Biochemist: A phenylalanine sits on a helix at this site, with several binder residues gathered around it. What are the two proteins?

Structural biologist: The target is a bifunctional deaminase-reductase domain protein, possibly just one domain of it, and its partner is a 68-residue minibinder. Nothing is measured in a lab: the structures and the effect of every swap are computed.

Biochemist: Here is the target sequence: MGKVIIGATVSLDGFMNDRHGDISRLYPDFEALRKTEMLQEEIRTTGAVVMGRRSYDMGEGDLTDYEYQVPIFVLTHTVPEKKVKGENDHLRVTFVTDGIESAFQQAKAAAGEKQVTVVGGADTAQQCLRAGLVDEIHMGVVPVLFGEGLRFFAPLVNEQLQLEKIRVFESPTRTDLWFRVAK

And here is the starting binder: MIENLKELSDELVDVGFSKEDISQIFFKLEENGFSLFFADRIYKIVEKNRDKSPKEILKIIEELQKKD

This is the structural model for those sequences.
Amino acid sequence: MGKVIIGATVSLDGFMNDRHGDISRLYPDFEALRKTEMLQEEIRTTGAVVMGRRSYDMGEGDLTDYEYQVPIFVLTHTVPEKKVKGENDHLRVTFVTDGIESAFQQAKAAAGEKQVTVVGGADTAQQCLRAGLVDEIHMGVVPVLFGEGLRFFAPLVNEQLQLEKIRVFESPTRTDLWFRVAK
Amino acid sequence: MIENLKELSDELVDVGFSKEDISQIFFKLEENGFSLFFADRIYKIVEKNRDKSPKEILKIIEELQKKD
Repeated sequence: MGKVIIGATVSLDGFMNDRHGDISRLYPDFEALRKTEMLQEEIRTTGAVVMGRRSYDMGEGDLTDYEYQVPIFVLTHTVPEKKVKGENDHLRVTFVTDGIESAFQQAKAAAGEKQVTVVGGADTAQQCLRAGLVDEIHMGVVPVLFGEGLRFFAPLVNEQLQLEKIRVFESPTRTDLWFRVAK
Repeated sequence: MIENLKELSDELVDVGFSKEDISQIFFKLEENGFSLFFADRIYKIVEKNRDKSPKEILKIIEELQKKD
């Protein structure tokens, strides 16, 4: 059964943006990011994606050339009227209107033995944590200090969560840390 | 295709965006789960609408963010 993965990119001191709302220092080099072993592994091992409606809408309903060529499950209250573009034999979009548990049941079935990757920000990740659905947390740490900003894990859902380190990926621009959530 | 968020920021300044406007756009990328794909989509929206004011472009981006 596929593992459910959440993740984010943060500064060394744990912030998703600086006090001005700026994230640009977290993403200094797109080509370097694209070439990381971490990102190539995430794409290779993903069998399905679960994303929120806000994330889906950012693509204007067009997933042509989306990096995850797999089934996509969109959590939404209503099915959009505009037809999805970019569907193919591998990427099919399903709009799920009956809750987060249904979305992950379908995504796990579609993913088989591969992982289910959650696409979304801190709010989406918190929903998954509250539902007890998260198997792994994947964090990218960029060598910058923000001093203040938005924290990915605030508020903390469960202070008793235990994490086990499973992998570290090194690259010139970031360190990626993968943890298993102990059950 | 942009190579980093500084390039996107510079393009937005050229179109007339203030630092506050740029921060709002970048926060939407982070708020919805940053990816290279979505960063490119935001860039394409700006390019497609270079004839509009920054406020109009921000409204286009905000209207994509349908409320649940």

Each candidate is compared with the baseline, the best design so far. Is F34L+K66R predicted to be a stronger or weaker binder?

Structural biologist: Weaker, with no reliable pose. The binder's loop residue F34 rests against target Y27 and F30, that phenylalanine, while K66 only grazes target R53, R54 and D57. Losing an aromatic ring may be the cost, but the two swaps can't be separated.

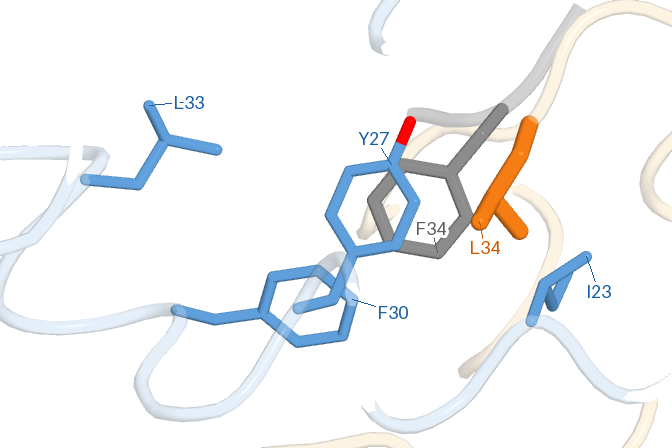
F34L near target I23, Y27, F30 and L33, with the old side chain gray, the new one orange and target residues blue. The close-ups each come from a single predicted structure, whose polar contacts are dashed; the text goes by what most predictions agree on, which may be fewer bonds.

Biochemist: Say whether Q65I raises predicted binding.

Structural biologist: It lowers it, and the binder finds no convincing placement. Q65, in the binder's tail, lies against target R54 and hydrogen-bonds to its backbone. An isoleucine side chain cannot make that bond.

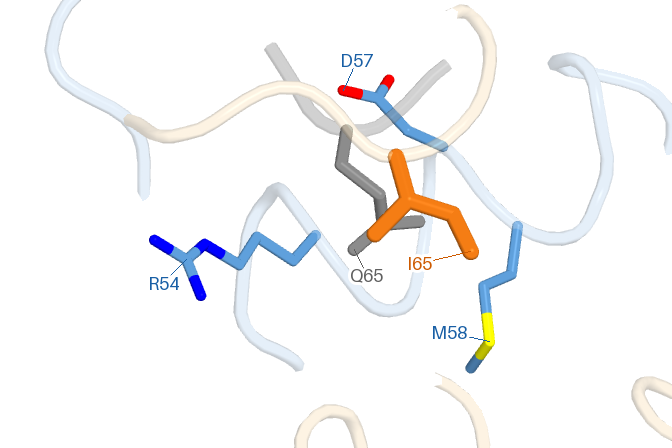
Q65I beside target R54, D57 and M58.

Biochemist: Would Q65R help or hurt the modelled interaction?

Structural biologist: Hurt, and again the pose is uncertain. Arginine can donate hydrogen bonds, but it is longer and brings positive charge close to target R54. Taking both swaps together, I infer that a neutral amide suits this spot.

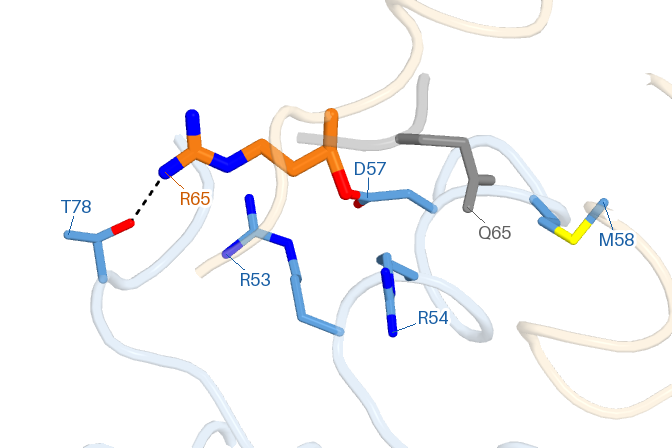
Q65R with target R53, R54, D57 and M58.

Biochemist: Does N32S undermine what the baseline does well?

Structural biologist: No, it builds on it, with a large predicted gain, and becomes the baseline. In the binder's second helix, N32 presses on target R54, S55 and M58. Serine keeps the backbone hydrogen bond to S55 and the contact with M58. Perhaps the smaller side chain relieves crowding.

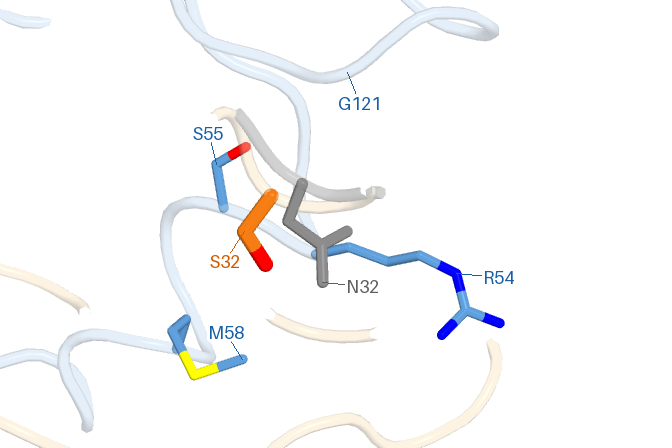
N32S among target R54, S55, M58 and G121.

Biochemist: True or false: S35A+R41V would boost predicted affinity.

Structural biologist: False; it falls sharply, leaving no dependable pose. The binder's loop residue S35 only brushes target E67. R41, in the third helix, hydrogen-bonds to the backbone of target G59 and D62 and forms a salt bridge with E60. Valine can do neither, a plausible cause, though S35A may contribute.

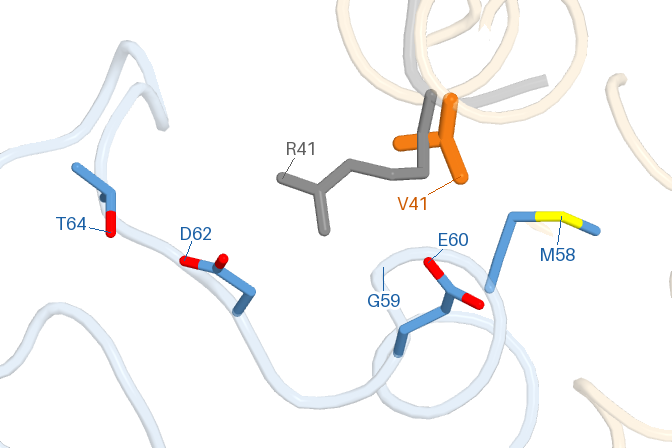
R41V near target G59, E60 and D62.

Biochemist: Is the F37W variant expected to bind more strongly or more weakly?

Structural biologist: Far more weakly. F37, in the binder's third helix, lies against target L63, D65 and Y66. Tryptophan keeps D65 and Y66 but trades L63 for T64. The bigger ring may fit this loop poorly, giving up a hydrophobic partner.

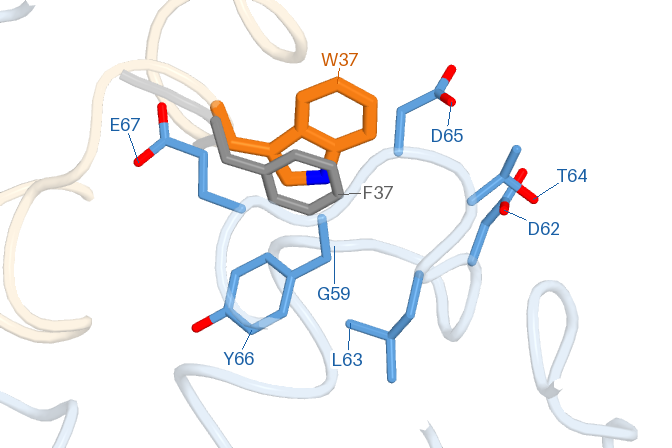
F37W against target L63, T64, D65 and Y66.

Biochemist: Tell me whether S32G raises binding.

Structural biologist: It doesn't; predicted binding drops steeply and the placement becomes unreliable. Glycine has no side chain to offer target M58, and its flexibility may loosen the backbone that bonds to S55. Position 32 seems to want something small, but more than glycine.

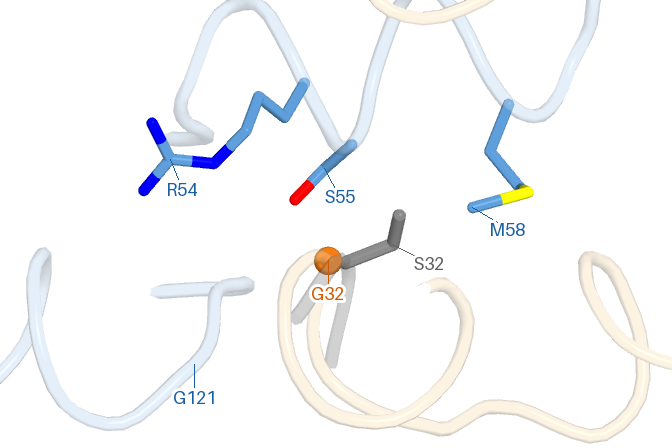
S32G near target R54, S55 and M58.

Biochemist: Would F26H+D68Y help or hurt?

Structural biologist: Hurt, the prediction says. In the binder's second helix, histidine keeps F26's contacts with target D22, I23 and S24 and adds a hydrogen bond to the I23 backbone. At the binder's tip, D68 has a salt bridge with target R53 and hydrogen bonds to T76 and the H77 backbone, whereas tyrosine holds no lasting contact. Binder Q65 also loses its bond to target R54, while binder R41 gains one to target T64. I suspect the detached tip, but neither swap is isolated.

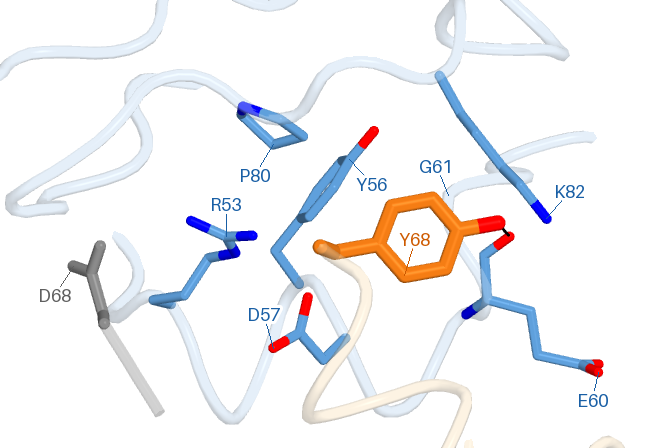
D68Y with target R53, Y56, D57 and E60, the old binder overlaid on the new pose.

Biochemist: Does L29M undermine the baseline's hold on the target?

Structural biologist: Yes, severely, as modelled. L29, in the binder's second helix, just skims target I23 and M58, and methionine skims only M58. Binder Q65 loses its hydrogen bond to target R54, but these changes hardly explain so large a drop.

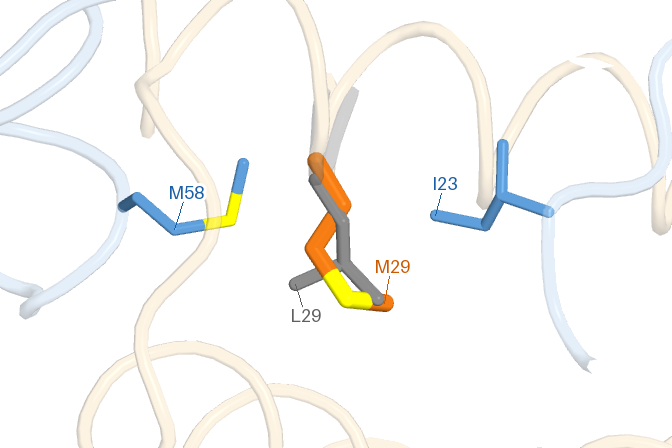
L29M near target I23 and M58.

Biochemist: True or false: S35H would increase affinity.

Structural biologist: False; computed affinity goes far down. Where serine scarcely reaches target E67, histidine hydrogen-bonds to Y66 and leans on Y66 and V119. The added contacts don't account for the loss, although a bulky ring might strain this binder loop.

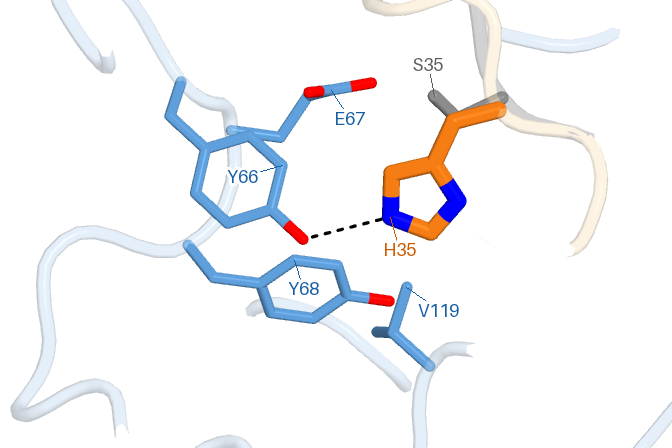
S35H beside target Y66, E67 and V119.

Biochemist: Does D68N make a stronger or weaker binder?

Structural biologist: A much weaker one, by prediction. Asparagine has nearly aspartate's shape but no charge. The links to target R53, T76 and H77 disappear, leaving only a contact with T78, although binder F38 picks up target G59. That suggests the charge holds the tip in place.

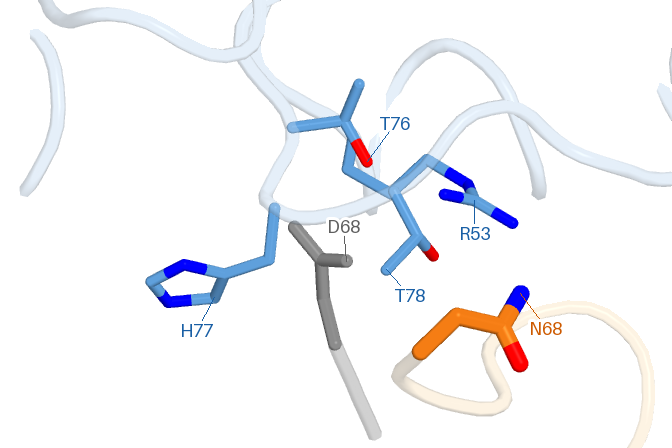
D68N with target R53, T76, H77 and T78.

Biochemist: Say whether L5M raises binding.

Structural biologist: It does in the prediction, so it joins N32S in the baseline. In the binder's first helix, both residues nestle against target I23, S24, Y27 and F30, with a backbone-to-backbone hydrogen bond to Y27. Binder F34 now also reaches target I23, and binder F38 reaches target G59. Flexible methionine may let this largely hydrophobic patch settle more snugly.

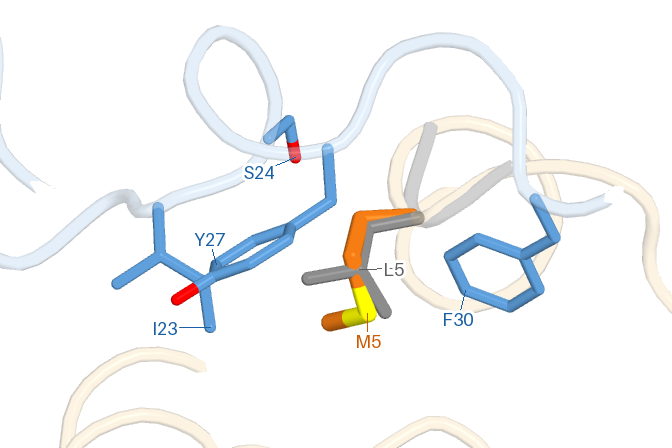
L5M against target I23, S24, Y27 and F30.

Biochemist: Would D68A help or hurt the interaction?

Structural biologist: It is predicted to hurt. In this baseline, aspartate has its salt bridge with target R53 and hydrogen bonds to T76, H77 and T78. Alanine merely touches R53. That again points to the charge, though the contacts don't explain why asparagine costs more than alanine.

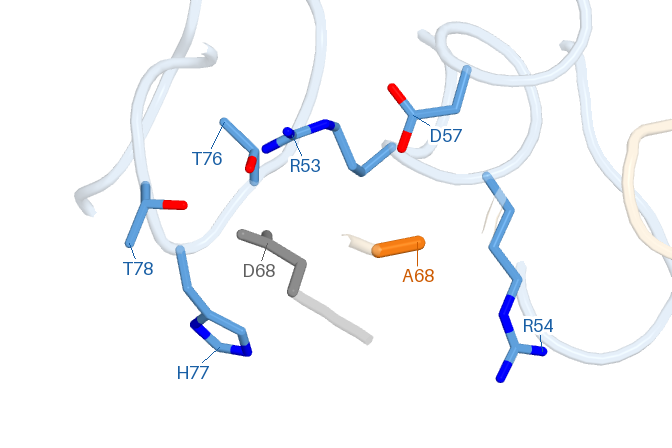
D68A near target R53, T76, H77 and T78.

Biochemist: Does E30L+R41K undermine what the baseline achieves?

Structural biologist: No, it improves predicted binding, and both swaps carry forward. At position 30 in the binder's second helix, leucine keeps glutamate's contacts with target M16 and I23 and adds N17. Lysine retains arginine's hydrogen bonds to the backbone of target G59 and D62 but loses E60, salt bridge included. A nonpolar residue plausibly suits M16 and I23, but the credit belongs to the pair.

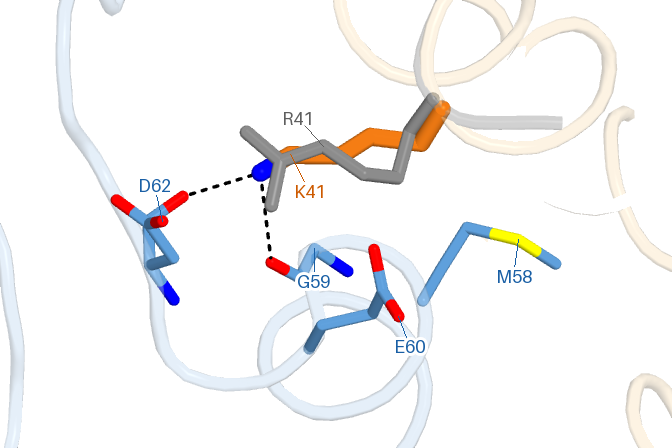
R41K with target M58, G59, E60 and D62.

Biochemist: True or false: K66S+K67G would boost affinity.

Structural biologist: False; predicted affinity stays about level, and the baseline stands. Of these binder tail lysines, K66 only grazes target D57 and K67 has no stable partner. Serine makes no lasting contact, glycine adds a backbone hydrogen bond to target T78, and binder Q65 shifts its packing from target R54 to D57. Neither lysine appears to contribute much.

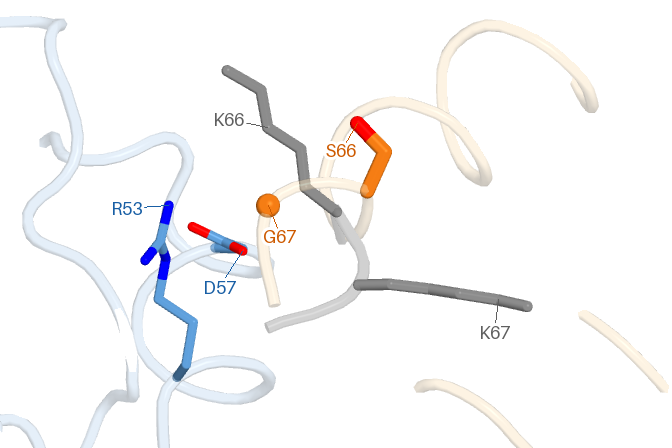
K66S+K67G near target R53 and D57, the old binder overlaid on the new pose.

Biochemist: Is the F38W variant stronger or weaker than the baseline?

Structural biologist: Far weaker, as computed. F38, in the binder's third helix, sits among target S55, M58, G59 and V119. Tryptophan trades V119 for M51, and binder S32 gains packing on target S55. However, binder K41 loses its bond to target G59, and binder Q65 and D68 stop packing on target R54 and H77, respectively. The larger ring probably pushes the interface out of register.

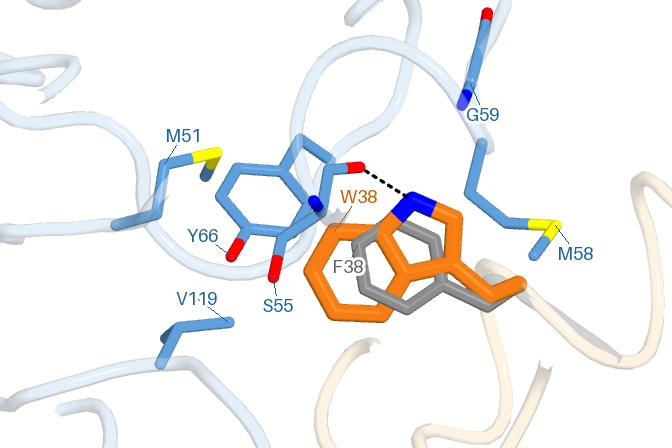
F38W among target M51, S55, M58, G59 and V119.

Biochemist: Say whether L64V raises binding.

Structural biologist: It doesn't; it lowers predicted binding. In the binder's fourth helix, either residue touches target E60, but with valine the neighboring Q65 loses both its hydrogen bond and its packing with target R54. Valine is shorter and less suited to helices, so it may misdirect the tail.

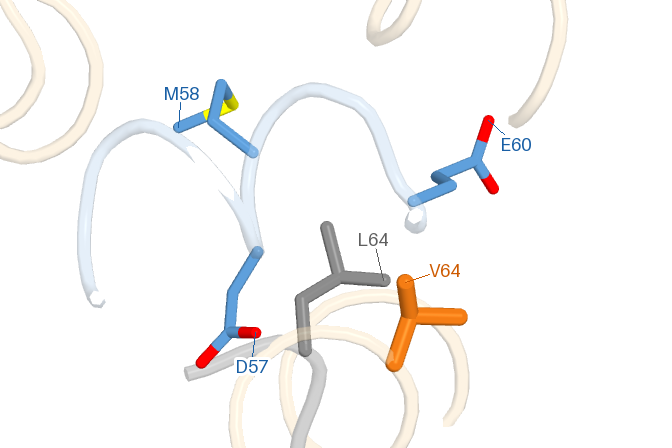
L64V near target D57, M58 and E60.

Biochemist: Which design comes out best overall?

Structural biologist: The one carrying L5M+E30L+N32S+R41K. It is predicted to bind far better than the starting design, with a confidently modelled interface.

Its sequence is: MIENMKELSDELVDVGFSKEDISQIFFKLLESGFSLFFADKIYKIVEKNRDKSPKEILKIIEELQKKD

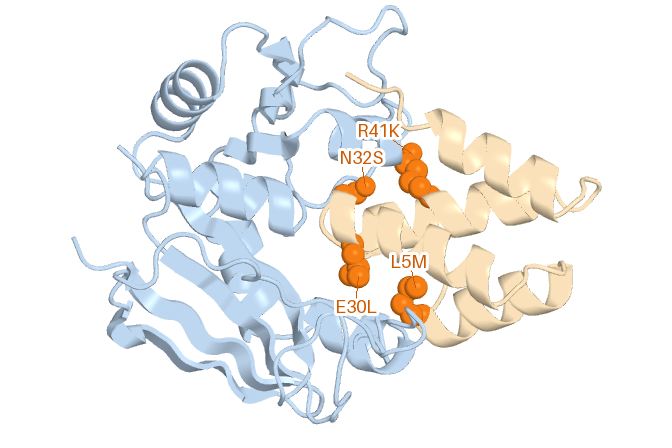
The whole final complex, target pale blue and binder pale orange, with the side chains of L5M+E30L+N32S+R41K as orange spheres.

Biochemist: So what does this target want from a binder?

Structural biologist: The predictions favor nonpolar cover over target M16, I23, Y27 and F30, supplied by binder M5, L30 and F34, though the evidence for the latter two comes from paired swaps. Against target S55 and M58, they favor serine at binder position 32 over asparagine or glycine. Binder positions 37 and 38 do better with phenylalanine than tryptophan, facing target L63 and Y66, and M58 and V119, respectively.

Polar anchors complete the modelled interface: a long, positive side chain at binder position 41 for the backbone of target G59 and D62, glutamine at 65 for target R54, and aspartate at 68 for target R53 and the T76 to T78 loop. The predictions argue against neutralizing that aspartate, putting histidine at binder position 35, or replacing binder L29 with methionine or L64 with valine, even though those two leucines touch the target only lightly.